Scientist: The target is epoxyqueuosine reductase QueH from an Actinomycetes bacterium, possibly just one domain of it: MKGRALLHVCCGPCAIEPVSALSGRWDLTAYYYNPNIHPLREYARRMATAKTFLQSEGVRFLSAPYDPDQYSNAIGEDTARPGRCARCYSLRLSAAACAAQELGVEAFTTTLLVSPYQDREQILEAGREASGRAGVEFLEEDFRPGYRAARQTARERGMYRQKYCGCRYSEEEAPSSTST

The starting minibinder is: NNKRYLTMDDRAELLAKEIEREVKRLREAGDNERADKLARAAKEAEANLTGDDLFEALLTILEEITQ

The two are predicted to dock like this:
């Protein structure tokens, strides 16, 4: 009998590899919680894409209310990388751990661990801290080996692929911005 | 919102409210033609669709007004 786990989902394409890697061992519930995503239409498009994919895989899909103030409050004045991203990881994984605890599942993890471009050590640190507070096991998975194949699958399926990490600061930091 | 997780109707309602805000913005800018088109499209979707179909229709409408 499989244990029950919560999978925090940041986007549809990002869920492809984690669902594949985990479904043999875990009965998954997906949890969409991304108050960092701006604007509302981007949030909604990413949510729709994730929901469609996860339902096609037979995974229960839950989405939290959209409250971007939660992100603003967590970031505060620390609006630059890497501090901004560390606070964002903590916010989302803390919420995922709390949701896992409330649902009575045994473990949680995140699709953030699929990207070779995210700060894996900061994500792991945030997951461990959230695990300690909520009393739910954080699965320290390494989904990066499947990243390339998952990207190809997303492209072949015509899934929406995002242009930035989703937050307003990263959108404003577009490649032509004033980095020094 | 008192709900822990969004229902299908909650998701559609979120977009409908955002479309209402965009209609108001367009009218305040004097662009009543686009405001009227947007309001009519949203009203027609709400009258004819439910659930996921309604959500997707409203999202498409919202995405088009940002072009």
């Amino acid at each position: 009998m499989k244990g029950r786990a919560l999978l925090h989902v940041c986007c549809g394409p990002c869920a492809i590899e984690p669902v594949s890697a985990l479904s043999g061992r875990w009965d998954l519930t997906a949890y969409y919680y991304n108050p960092n995503i701006h604007p509302l239409r981007e949030y909604a498009r990413r949510m729709a894409t994730a929901k469609t994919f996860l339902q096609s895989e037979g995974v229960r899909f839950l989405s939290a209310p959209y409250d971007p103030d939660q992100y603003s409050n967590a970031i505060g004045e620390d609006t630059a990388r890497p501090g901004r991203c560390a606070r964002c990881y903590s916010l989302r994984l803390s919420a995922a751990a709390c949701a896992a605890q409330e649902l009575g599942v045994e473990a949680f993890t995140t699709t953030l661990l699929v990207s070779p471009y995210q700060d894996r050590e900061q994500i792991l640190e945030a997951g461990r801290e959230a695990s300690g507070r909520a009393g739910v096991e954080f699965l320290e998975e390494d989904f990066r080996p499947g990243y390339r194949a998952a990207r190809q699958t997303a492209r072949e399926r015509g899934m929406y692929r995002q242009k930035y990490c989703g937050c307003r600061y990263s959108e404003e930091e577009a490649p032509s911005s004033t980095s020094t | 919102n008192n709900k822990r997780y969004l229902t299908m109707d909650d998701r559609a309602e979120l977009l409908a409210k955002e479309i209402e805000r965009e209609v108001k913005r367009l009218r305040e800018a004097g662009d009543n033609e686009r405001a009227d088109k947007l309001a009519r499209a949203a009203k027609e979707a709400e009258a004819n669709l439910t659930g996921d179909d309604l959500f997707e229709a409203l999202l498409t409408i919202l995405e088009e007004i940002t072009q």

Colleague: All the structures and binding outcomes here are predictions, with no measured affinities behind them.

Scientist: What does L6→W do, in the binder's N-terminal loop?

Colleague: It is predicted to improve binding, and becomes the running best. Leucine lies against target A64 and P65. Tryptophan keeps the backbone hydrogen bond to target S63 and lies against P65 and Y66 instead. Binder L14 also reaches Y66, while binder R11 stops packing against target K51. The broad indole ring may cover this target loop better.

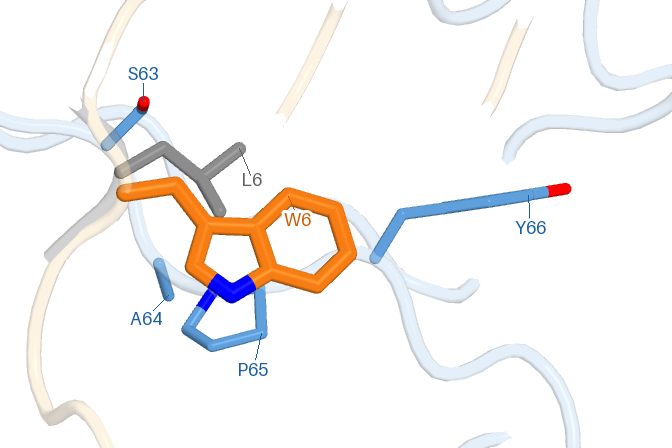
L6→W beside target S63, A64, P65 and Y66, with the old side chain gray, the new one orange and the target's residues blue. Each close-up shows one of several predicted models, with close polar atoms joined by dashes; the text follows the consensus of the predictions, so the two can differ.

Scientist: How about D52→N, in the binder's third helix?

Colleague: That candidate is a poorer predicted binder, so D52 stays. Aspartate forms a salt bridge with target K51, which neutral asparagine only grazes. Binder L62 also loses contact with target R41. The two side chains are nearly the same size, which suggests that the charge matters.

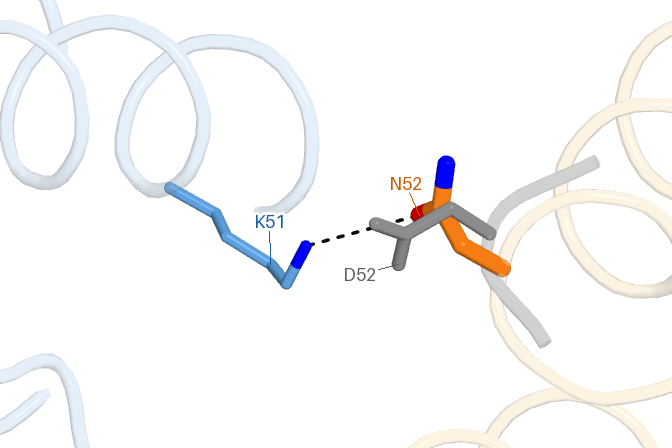
D52→N beside target K51.

Scientist: And E56→R, a turn further along that helix?

Colleague: It is expected to reduce affinity sharply, and is dropped. The glutamate's salt bridge with target R45 disappears. Arginine finds a hydrogen bond to target T52, but sits near the like charge of target K51, and binder L59 comes away from target R41 and R45. This basic stretch of the target probably repels an added positive charge.

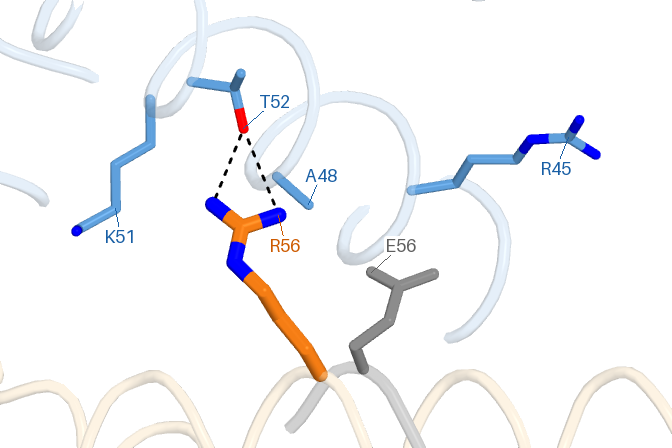
E56→R with target R45, A48, K51 and T52.

Scientist: What happens with E18→M, in the first helix?

Colleague: The candidate is far less likely to bind, by the model, so glutamate stays. E18 rests against target L40, where methionine might seem a natural partner. But no reliable bound arrangement emerges for this candidate, so its contacts can't explain the drop.

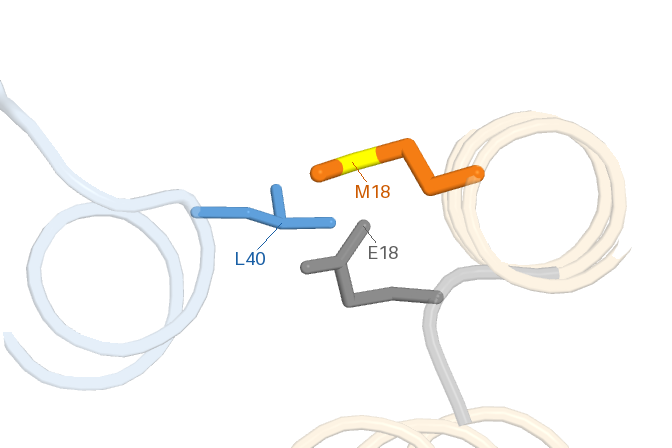
E18→M near target L40.

Scientist: What about L62→I, in the binder's third helix?

Colleague: Predicted binding is about the same, and the running best keeps leucine. L62 lies against target R41, while isoleucine, which branches closer to the backbone, hardly reaches it. That contact seems able to loosen at little cost.

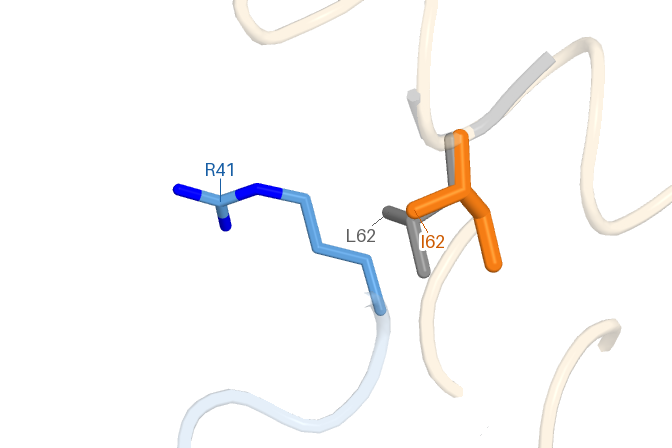
L62→I beside target R41.

Scientist: And L62→Y at the same position?

Colleague: This one is predicted to impair binding, and is set aside. Tyrosine touches target L40 as well as R41, but binder L59 loses R41 and binder W6 loses target Y66. Since isoleucine is tolerated, the bulkier ring may be shifting the binder and costing contacts elsewhere.

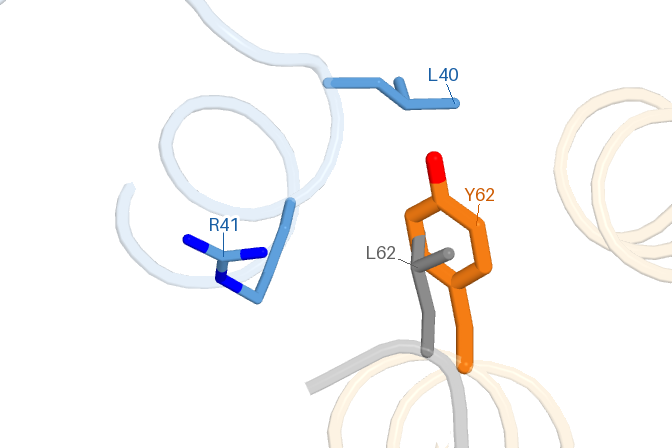
L62→Y with target L40 and R41.

Scientist: Back in the first helix, what does L14→Q give?

Colleague: A better predicted binder, which takes over as the running best. Glutamine keeps leucine's contacts with target L40 and Y66, and adds a hydrogen bond to the Y66 backbone. Binder R11 now lies against target Y43 and hydrogen-bonds to it and to the backbone of target A64, although binder W6 loses Y66. Loops often leave backbone groups free, and glutamine's amide plausibly satisfies one while its stem continues to pack.

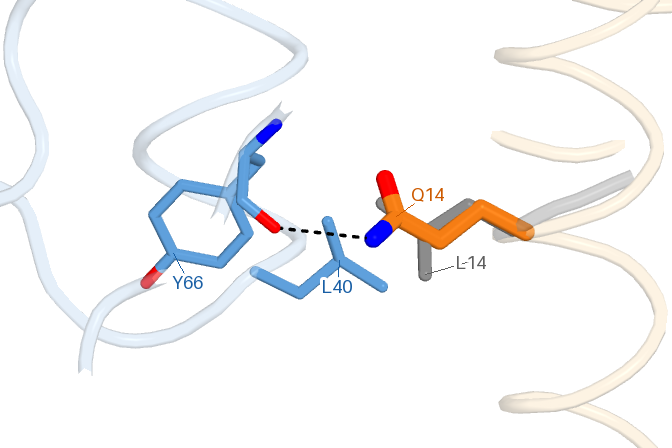
L14→Q with target L40 and Y66.

Scientist: How does R4→K fare, in the N-terminal loop?

Colleague: Expected affinity is essentially unchanged, so R4 remains. Arginine lies along target E102 and forms a salt bridge with it. Lysine loses the packing but keeps the bridge, so either positive side chain appears to serve.

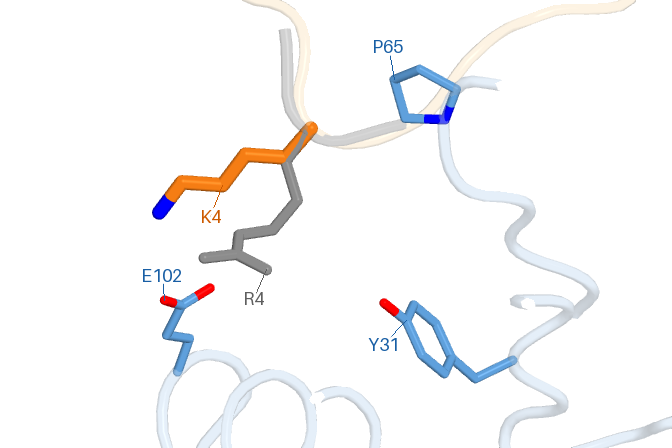
R4→K with target Y31, P65 and E102.

Scientist: What about F55→Y, in the third helix?

Colleague: It is predicted to impair binding severely, and is not kept. Phenylalanine sits against A44, M47 and A48 of a target helix. Tyrosine gains a hydrogen bond to the A44 backbone and still touches A44 and M47, but loses A48. Binder Q14 also loses its hydrogen bond to target Y66, and binder L59 its contact with target R41. Fitting a hydroxyl onto this nonpolar patch may push the whole binder out of position.

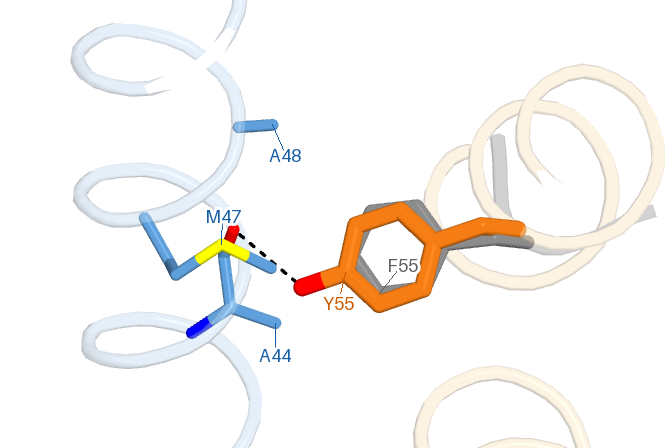
F55→Y with target A44, M47 and A48.

Scientist: With Q14 in place, what does the reversion W6→L do in the binder's loop?

Colleague: It makes the candidate much less likely to bind, by the model, so W6 stays. Both residues keep the backbone hydrogen bond to target S63 and touch target P65. The losses are elsewhere: binder R11 no longer packs against target Y43, and binder Q14 loses both target L40 and its hydrogen bond to the Y66 backbone. Tryptophan may therefore help seat the first helix.

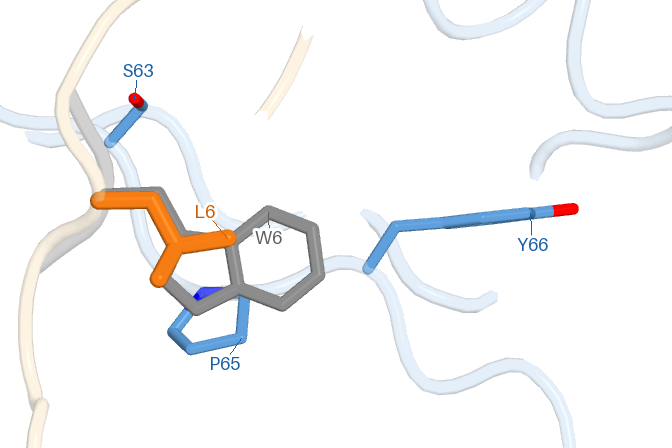
W6→L with target S63, P65 and Y66.

Scientist: And R11→H, in that first helix?

Colleague: The substitution is expected to enhance affinity, and joins W6 and Q14 in the running best. Histidine retains arginine's packing against target Y43 and M47 and its hydrogen bond to target S63. It gives up the hydrogen bonds to Y43 and the target A64 backbone, and binder F55 loses target A48. The contacts alone don't explain the gain, though a compact, mostly neutral ring may be easier to bury than a long, charged chain.

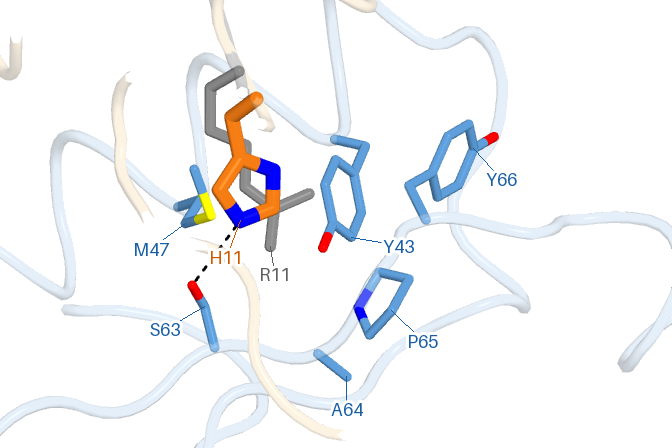
R11→H with target Y43, M47, S63, A64, P65 and Y66.

Scientist: What does E33→R do, in the second helix?

Colleague: It leaves predicted binding much as it is, and is not carried forward. Neither side chain makes lasting contact with the target, which is probably why reversing the charge matters so little.

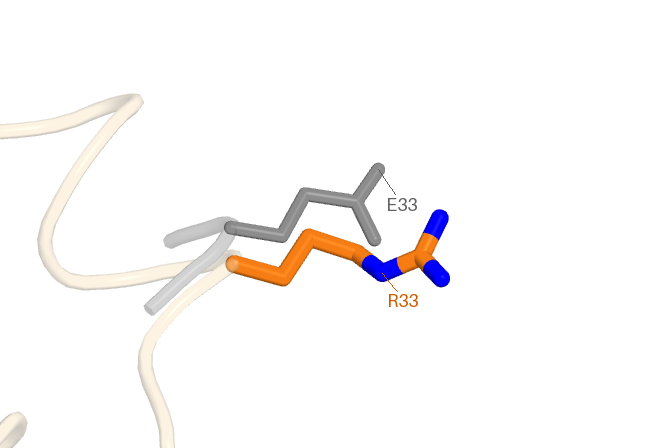
E33→R, with no target residue close enough to draw.

Scientist: How about L59→W, in the third helix?

Colleague: The result is a poorer predicted binder, so leucine is retained. L59 fits against target R41, A44 and R45. Tryptophan still touches A44 and R45, and trades packing against R41 for a hydrogen bond to its backbone. Meanwhile binder E56 loses its salt bridge with R45, perhaps because the large ring crowds that pair.

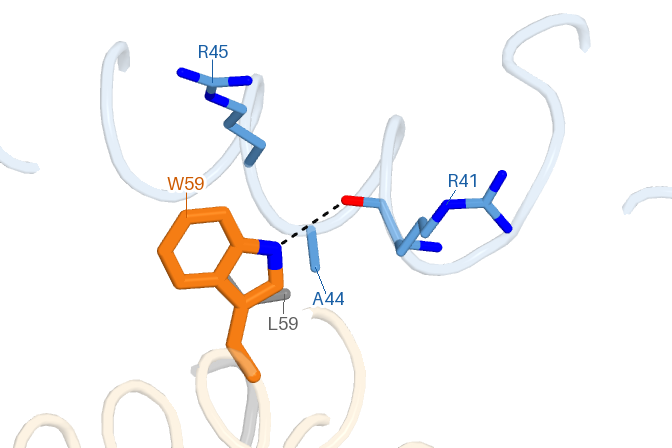
L59→W with target R41, A44 and R45.

Scientist: Now that the binder has H11, what happens with W6→L in its loop?

Colleague: It is again expected to reduce affinity, though less steeply, and W6 is kept. Leucine preserves the P65 contact and the backbone pairing with target S63, but loses a further hydrogen bond to S63. Binder R4 gains contact with target Y31, whereas binder H11 loses target Y43 and binder Q14 stops packing against target Y66. This again suggests that tryptophan supports the first helix.

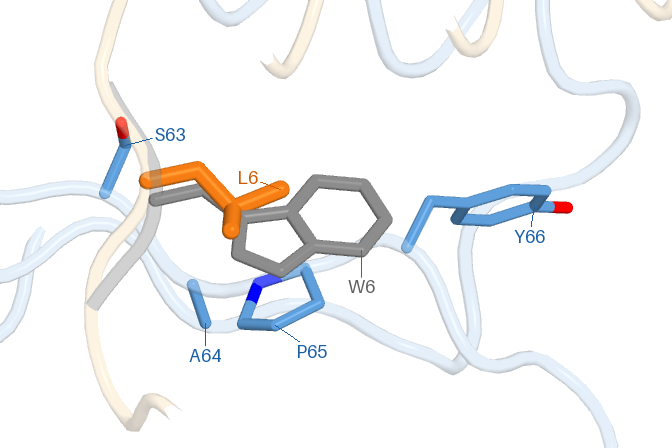
W6→L with target S63, A64, P65 and Y66.

Scientist: And E20→R, in the first helix?

Colleague: By the model, the candidate is about as likely to bind, and E20 stays. Neither residue engages the target consistently, so this position seems to lie outside the interface.

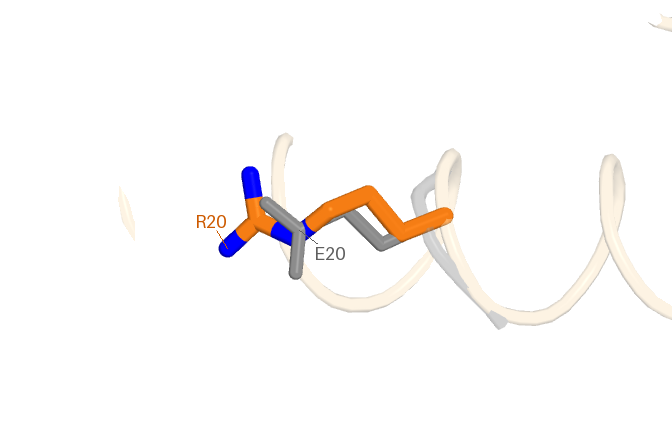
E20→R, with no target residue near enough to show.

Scientist: What does R4→K do in the loop of the present running best?

Colleague: Once more it has no clear effect on predicted binding, and arginine remains. This time lysine reproduces both the packing and the salt bridge with target E102, consistent with the two being interchangeable here.

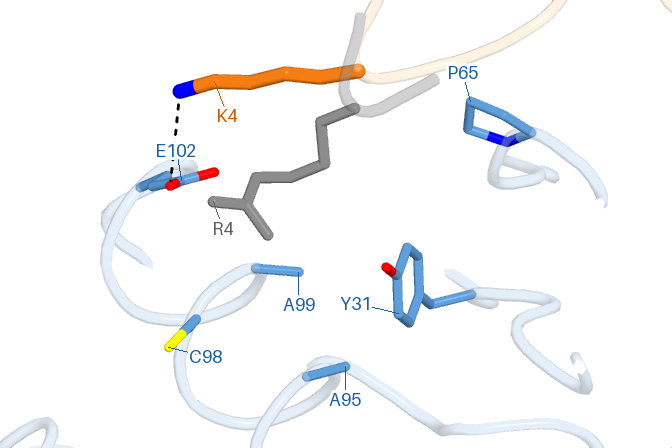
R4→K with target Y31, P65, A95, C98, A99 and E102.

Scientist: And K3→R, next to it in the loop?

Colleague: Expected affinity hardly moves, so the running best keeps K3. Both side chains only brush target P65 and carry the same charge, so little changes at the interface.

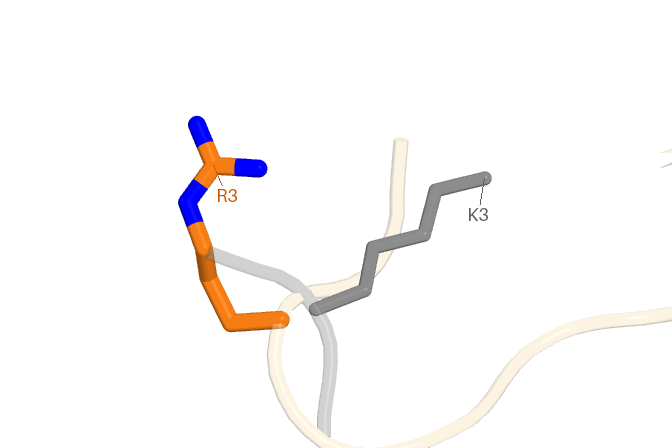
K3→R, with no target residue close enough to draw.

Scientist: Which design is best overall?

Colleague: The one carrying L6→W/R11→H/L14→Q, a far better predicted binder than the start, with a confidently modelled interface. Its sequence is: NNKRYWTMDDHAEQLAKEIEREVKRLREAGDNERADKLARAAKEAEANLTGDDLFEALLTILEEITQ

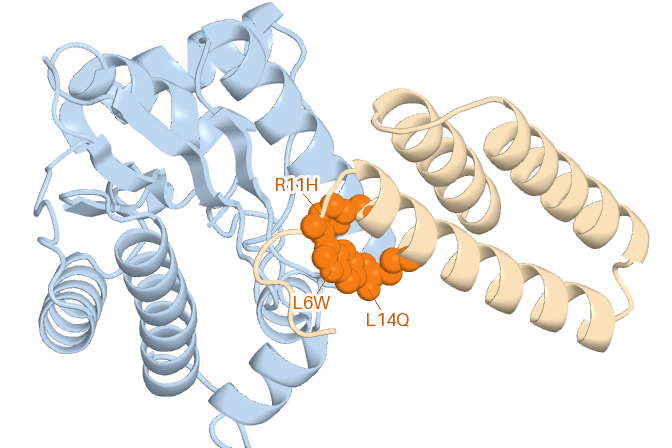
The final complex, with the target pale blue, the binder pale orange and the side chains that differ from the start as orange spheres.

Scientist: So what does this target want from a binder?

Colleague: Along the target's S63 to Y66 stretch, the predictions favor a large aromatic at binder position 6, whose backbone pairs with S63. They favor histidine at 11, against target Y43 and M47, and glutamine at 14, which both packs and hydrogen-bonds to the target's backbone. Binder position 4 takes arginine or lysine opposite target E102. Binder Y5 and M8 add packing, against target Y31 and L62 and target M47 and K51 respectively, but no candidate varies them.

On the binder's third helix, the predictions favor acidic residues at 52 and 56, facing target K51 and R45. Binder E63 also pairs with R45, though it is untested. Beside these charges, they favor nonpolar side chains that fit without crowding: phenylalanine at 55, leucine at 59, and leucine or isoleucine at 62.

They argue against neutralizing binder D52, reversing the charge of E56, adding a hydroxyl at 55, or placing the bulky rings tried at 59 and 62. Methionine at 18 is also disfavored, for unclear reasons. Above all, a new hydrogen bond or contact is not enough in these predictions when it comes at the cost of interactions elsewhere in the interface.